# Fitting a nanobody to a ribosome-associated protein

The site on this target, a ribosome-associated protein from Actinomycetaceae (possibly a single domain of it), mixes charged side chains, aromatic rings and exposed loop backbone. The chemical problem is to cover the nonpolar surface while giving new partners to polar groups that lose their water.

Target sequence: MENYPVRLPIKLGQLLKLANFAESGAHARKLIESGEVTVNGQVETRRSHKLADGDVVSAGGYAVRVVEG

Starting nanobody: QVQLQESGGGLVQAGGSLRLSCTTSGFTSNELEYSWFRQAPGEEREFVGAISWLGLFTDYADSVEGRFTISRDNAKNTFYLQMNSLKTEDTAVYYCARRSRPRGGYSKPEGYDVWGQGTQVTVSS

A model of the two together, with the target as the first chain:
Amino acid sequence: MENYPVRLPIKLGQLLKLANFAESGAHARKLIESGEVTVNGQVETRRSHKLADGDVVSAGGYAVRVVEG
Amino acid sequence: QVQLQESGGGLVQAGGSLRLSCTTSGFTSNELEYSWFRQAPGEEREFVGAISWLGLFTDYADSVEGRFTISRDNAKNTFYLQMNSLKTEDTAVYYCARRSRPRGGYSKPEGYDVWGQGTQVTVSS
């Protein structure tokens, strides 16, 4: 699982675009709202959910750990 | 290693229907989207549609929306492309593809790391 450094806080939708899980804001929104994305193993449906240091974001079995950097 | 195999191509009259299958084999833990692309002679591969890992997100090219439907059957490791109201312009080799990494986008070939060999679809007038 890859550590993904970002400036925190970051919203879930922004992280999906930045890390290329999603190609656009619309893609990110649909993935999140449909239930395709988990944060720390729990489905998260709010694209505005704020991520913290150490959070694990996954979709499709691919996962990154968000770290302050 | 994941392998993809298309089947179900053939000759069909305009207005008809076909269902293509893409069977996956091998093991992987990383899947973002599966897609269908098509390529006519002398042209680049064109996005047809995509479906996400859980099947909760789908998208289609404007040229096929309303006529084509992607679905999946995880018990059979198979993705489908149901093609209705076929037109002569739909004639192409159809490829299934798999996007395993958060790289590129789902609507362009560069985002995909595994491809099938293709199946020919020919729509006669």

Every complex here is modeled, and every binding outcome is a prediction rather than a measurement. Numbering runs sequentially along each chain, with no antibody scheme. All mutations are in the nanobody, and each design is built on and compared with the best so far, called the reference.

## 1. Glu31Pro and Arg103His

With Glu31Pro and Arg103His, predicted affinity rises. In CDR1, Glu31 makes a backbone hydrogen bond with target Gly60, whereas proline only grazes that loop. Neighboring Asn30 now bonds to the backbone of target Gly61, and binder Arg101 replaces it against target Tyr62. Proline may favor this arrangement by restricting the backbone. Position 103 only brushes target Asn20 either way, though its effect cannot be separated. Both mutations carry forward.

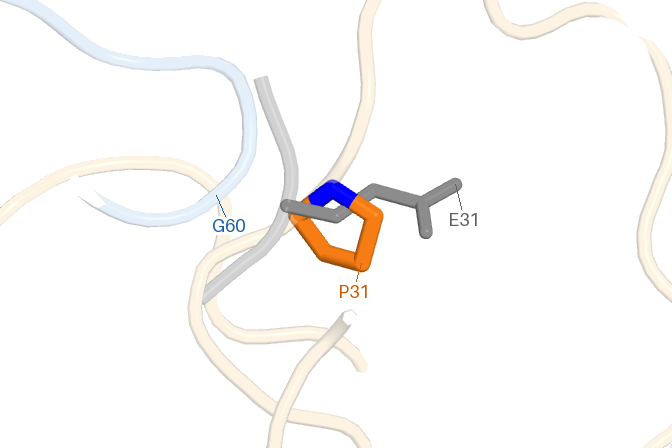
Glu31Pro beside target Gly60, with the old side chain gray, the new one orange and the target blue. Only one of the repeated predictions is pictured each time, with dashes for its possible hydrogen bonds; the description keeps to bonds found in a majority of the models.

## 2. Arg101Asn and Tyr106Gly

Arg101Asn with Tyr106Gly makes predicted binding much weaker. In the reference, these CDR3 side chains both cover target surface: Arg101 lies against target Tyr62, and Tyr106 against target Glu23 and His27. The variant cannot be placed reliably, but a shorter side chain and a missing ring probably cost packing at both spots.

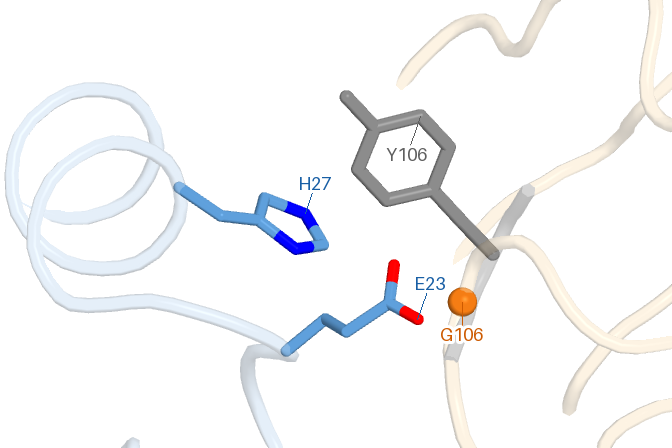
Tyr106Gly near target Glu23 and His27.

## 3. Leu54Ser and Arg101Pro

The Leu54Ser and Arg101Pro design comes out far behind in the prediction. Leu54 in CDR2 rests against target Glu36 and bonds to it through the backbone. Serine offers less surface, while proline could bend CDR3 and forfeit the contact with target Tyr62. Without a dependable pose, both explanations are inferences.

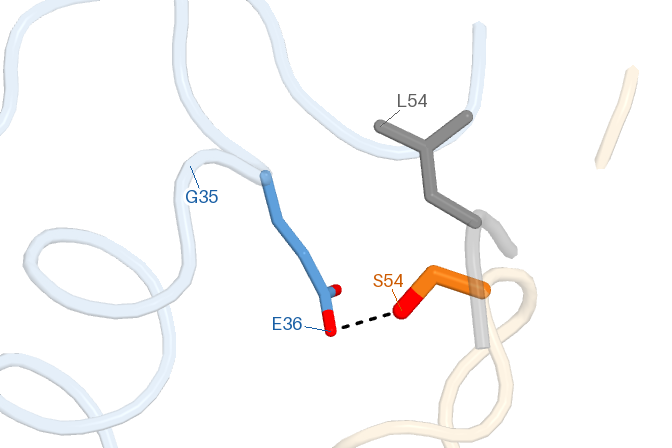
Leu54Ser beside target Gly35 and Glu36.

## 4. Gly55Leu, Arg101Tyr and Tyr106Thr

Combining Gly55Leu, Arg101Tyr and Tyr106Thr is predicted to impair binding severely. The backbone of Gly55 bonds to target Glu36, and leucine may crowd that turn. The other mutations alter the side chains covering target Tyr62, Glu23 and His27. No trustworthy pose emerges to show which change matters most.

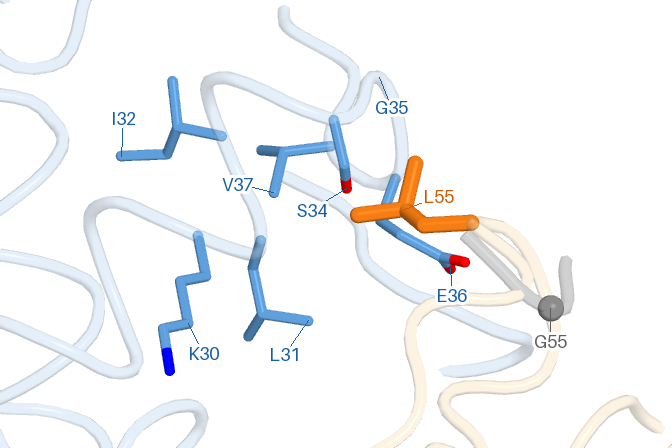
Gly55Leu laid onto the reference pose, with target Lys30, Leu31, Glu36 and their neighbors.

## 5. Leu56Val and Phe57Met

Predicted affinity falls with Leu56Val and Phe57Met. Leu56 spans target Ser34, Gly35 and Glu36, but valine keeps only the Ser34 contact and loses the backbone bond to Glu36. Phe57 lies across a target helix at His27, Lys30 and Leu31, while methionine reaches only Lys30. A flat ring plausibly covers this helix better than a flexible chain, although the lost hydrogen bond could matter as much.

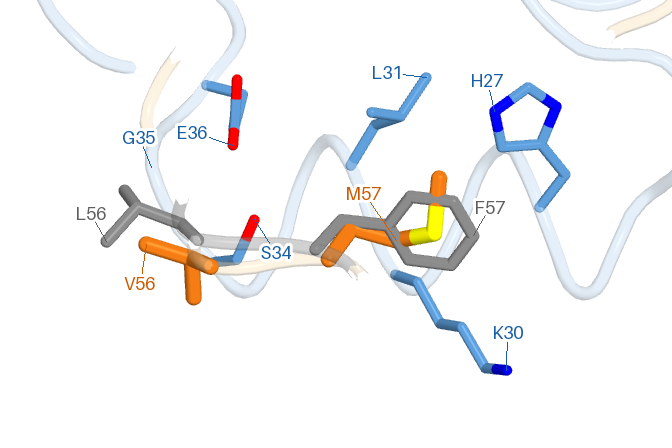
Leu56Val and Phe57Met with target His27, Lys30, Leu31 and Ser34 through Glu36.

## 6. Glu33Thr and Arg101Lys

With Glu33Thr and Arg101Lys, the nanobody is predicted to bind far worse. Glu33 in CDR1 hydrogen-bonds to target His27, which threonine may be too short to reach. Lysine keeps arginine's charge but lacks the flat guanidinium group that suits a ring such as target Tyr62. The variant's own contacts remain uncertain.

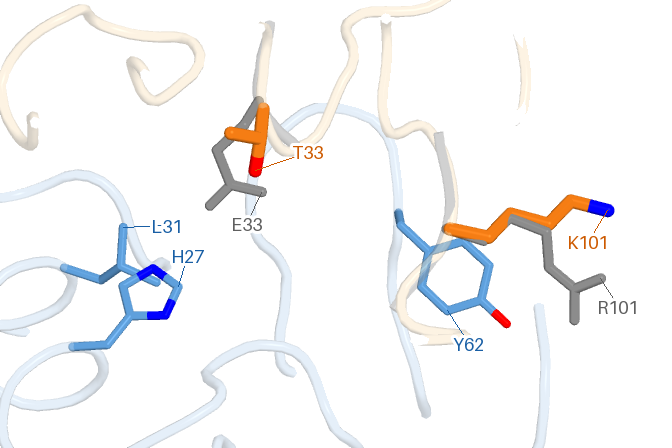
Glu33Thr and Arg101Lys with target His27, Leu31 and Tyr62.

## 7. Leu54Asn and Ser107Asn

Leu54Asn plus Ser107Asn sharply lowers predicted affinity. Both positions face target carboxylates: Leu54 covers Glu36, and Ser107 bonds to Glu23 through its backbone and hydroxyl. Asparagine can also donate hydrogen bonds, but its shape may fit one or both places poorly. The model settles on no reliable arrangement.

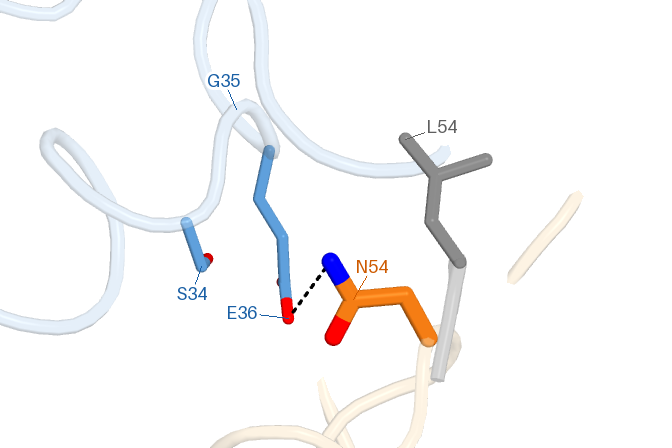
Leu54Asn beside target Ser34, Gly35 and Glu36.

## 8. Glu33Gln and Pro102Phe

Predicted binding is much weaker with Glu33Gln and Pro102Phe. In the reference, Pro102 nestles among target Asn20, Phe21 and Tyr62. Phenylalanine may be too large there, and it releases proline's constraint on CDR3. Glutamine meanwhile removes the charge beside target His27. There is no credible pose to check either idea against.

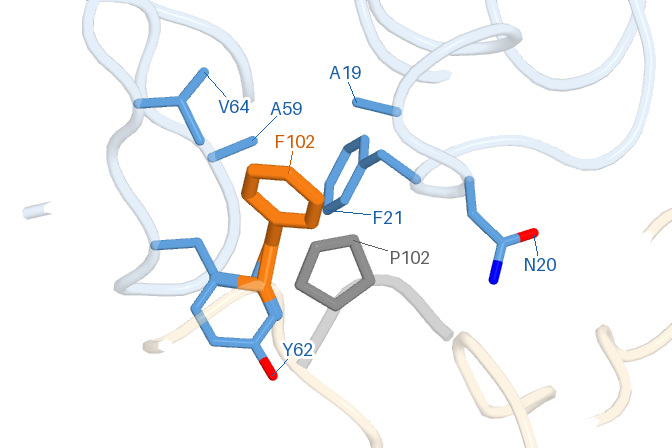
Pro102Phe among target residues including Asn20, Phe21 and Tyr62.

## 9. Leu54His and Tyr106Phe

Leu54His with Tyr106Phe is predicted to improve binding. Histidine retains leucine's packing and backbone bond at target Glu36 and adds a side-chain hydrogen bond to it. Phe106 preserves the contacts with target Glu23 and His27, suggesting that tyrosine's hydroxyl is dispensable. The added bond may explain the gain, despite binder Leu32 losing contact with target Ala59. This design becomes the reference.

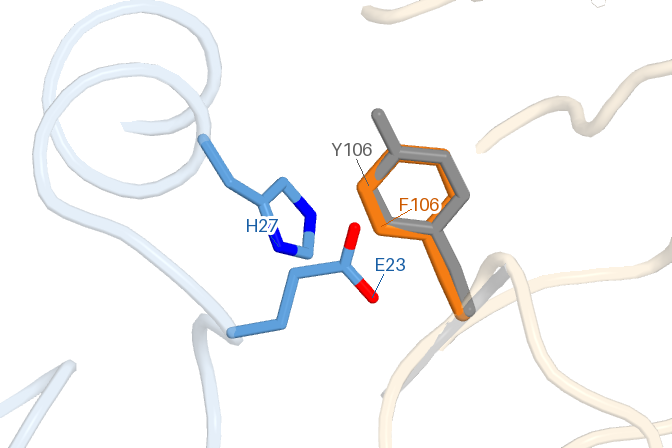
Tyr106Phe near target Glu23 and His27.

## 10. Leu32Met and Leu56Lys

Leu32Met and Leu56Lys put the design far behind in the prediction. Leu32 sits against target Phe21 and Tyr62, where a more flexible methionine may fit less snugly. Lysine at 56 could in principle pair with target Glu36, but the complex is too uncertain to show any such pairing.

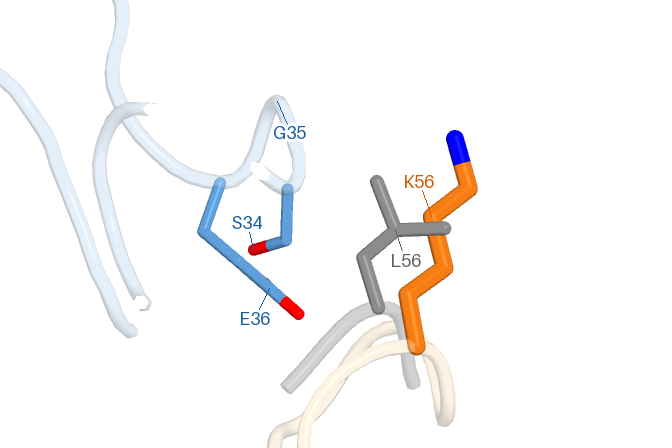
Leu56Lys beside target Ser34, Gly35 and Glu36.

## 11. Asn30Asp, Gly55Glu and Phe106Tyr

Predicted affinity falls steeply with Asn30Asp, Gly55Glu and Phe106Tyr. Asn30 only skims target Gly61 and Tyr62 in the reference, and earlier references accommodate Tyr106. Suspicion therefore falls on Gly55Glu, which would bring bulk and a like charge next to target Glu36, though no reliable pose confirms this.

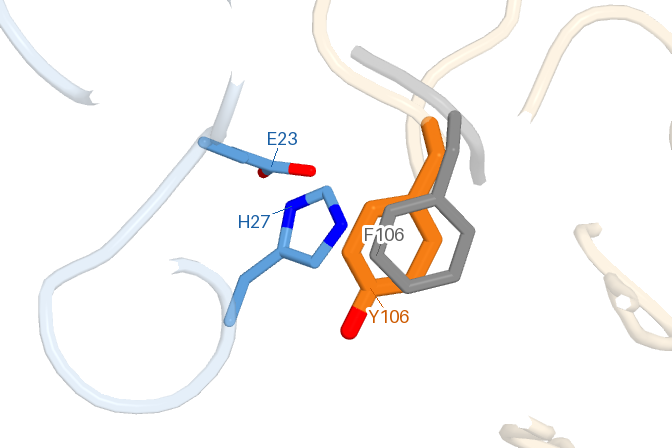
Phe106Tyr near target Glu23 and His27.

## 12. Arg101Met and Gly104Thr

A nanobody carrying Arg101Met and Gly104Thr is predicted to bind much worse. Gly104 makes a backbone hydrogen bond to target Asn20, and branched threonine may disfavor the loop shape this requires. Methionine keeps much of arginine's reach toward target Tyr62 but neither its charge nor its flat end. The new contacts cannot be assigned.

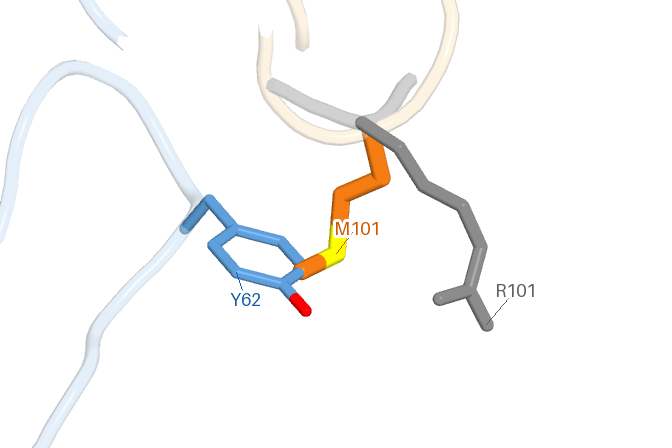
Arg101Met laid onto the reference pose, beside target Tyr62.

## 13. Arg101Gln and Gly104Val

Arg101Gln with Gly104Val makes predicted binding far weaker. The same contacts with target Tyr62 and Asn20 are at stake, and again the placement is uncertain. A polar residue at 101 and a nonpolar one at 104 bring no rescue, consistent with a need for arginine, glycine or both.

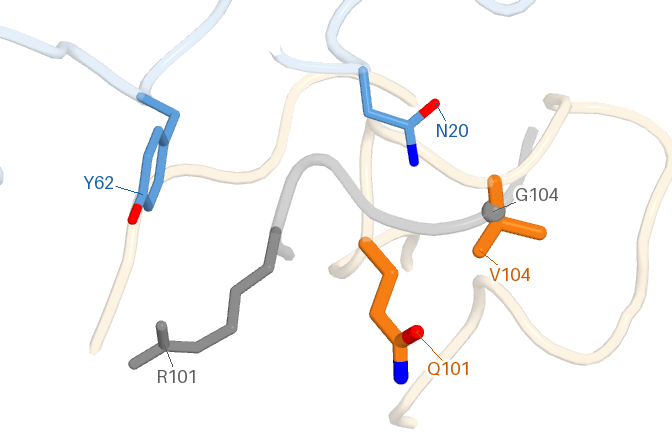
Arg101Gln and Gly104Val laid onto the reference pose, with target Asn20 and Tyr62.

## 14. Arg99Tyr and Pro102Leu

Arg99Tyr and Pro102Leu together are predicted to impair binding greatly. Arg99 hydrogen-bonds to the backbone of target Asn20 and Phe21, a pattern that tyrosine's lone hydroxyl is unlikely to reproduce. Leucine also replaces the compact proline against that same loop. With no convincing pose, either could be responsible.

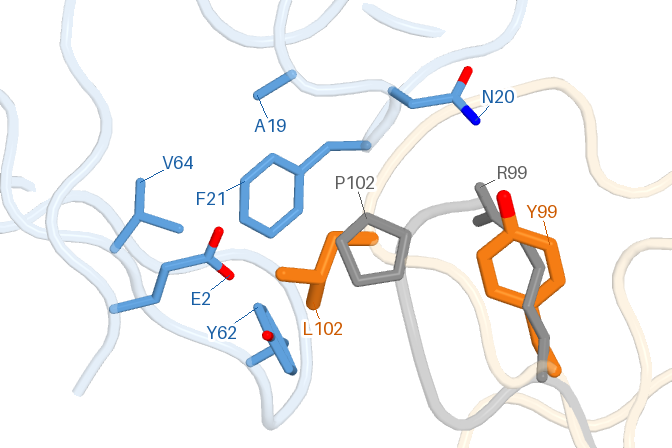
Arg99Tyr and Pro102Leu laid onto the reference pose, with target residues including Asn20, Phe21 and Tyr62.

## 15. Leu56Gly, His103Arg and Phe106Tyr

With Leu56Gly, His103Arg and Phe106Tyr, the design comes out ahead in the prediction. Gly56 gives up leucine's packing but keeps its backbone bond to target Glu36, and the backbone of binder Trp53 now bonds there too. Binder Asn30 and Leu32 gain packing against target Gly60 and Ala59, respectively.

In exchange, target Glu36 loses the side-chain bond from His54 and packing from Ser52, and Trp53 no longer rests on target Gly60. Contacts at 103 and 106 are unchanged, so a plausible reading is that glycine lets CDR2 curl more favorably around the carboxylate. All three mutations are kept.

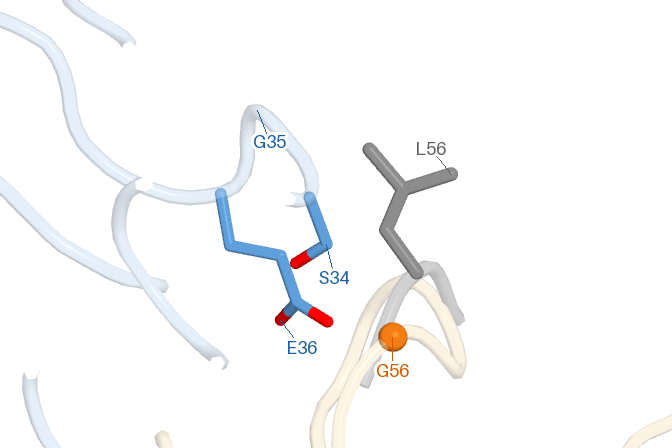
Leu56Gly beside target Ser34, Gly35 and Glu36.

## 16. Ser29Gly and Arg101Gly

Ser29Gly with Arg101Gly causes a large fall in predicted affinity. Position 29 loses only a glancing contact with target Gly61, whereas position 101 goes from resting on target Tyr62 to scarcely reaching it. Losing arginine is the likelier cause, although both glycines could also loosen their loops.

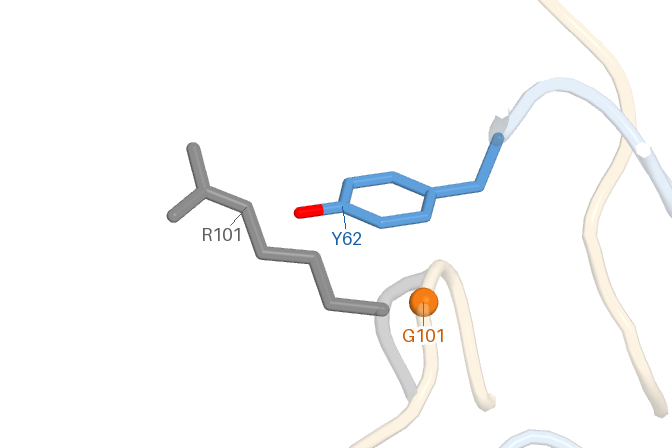
Arg101Gly beside target Tyr62.

## What this target wants

Design 15 is the best overall, with much stronger predicted binding than the start and a moderately confident modeled interface. Its net mutations are Glu31Pro, Leu54His and Leu56Gly.

Final nanobody: QVQLQESGGGLVQAGGSLRLSCTTSGFTSNPLEYSWFRQAPGEEREFVGAISWHGGFTDYADSVEGRFTISRDNAKNTFYLQMNSLKTEDTAVYYCARRSRPRGGYSKPEGYDVWGQGTQVTVSS

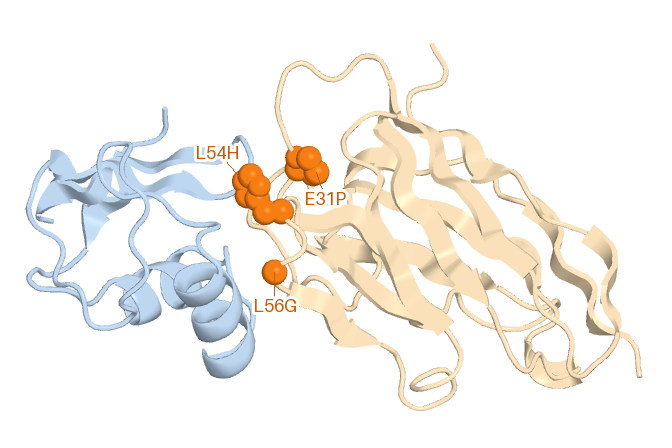
The final complex, with the target pale blue, the nanobody pale orange and side chains that differ from the start as orange spheres.

The predictions favor a CDR2 that surrounds target Glu36 with hydrogen bonds from Ser52 and the backbone of residues 53 to 56, with histidine at 54 and glycines at 55 and 56. Around target His27, they favor aromatic rings at binder positions 57 and 106 and glutamate at 33, while the small hydroxyl side chain of Ser107 meets target Glu23.

The target patch of Asn20, Phe21 and Tyr62 is best served by nonpolar Leu32, arginines at 99 and 101, compact Pro102 and Gly104. Nearby, Pro31 accompanies a backbone bond from Asn30 to target Gly61.

The predictions argue against bulk at 55, 102 or 104, losing the ring at 57 or 106, and replacing Arg101, even with lysine. Because every design changes several residues at once, each single-position preference remains an inference.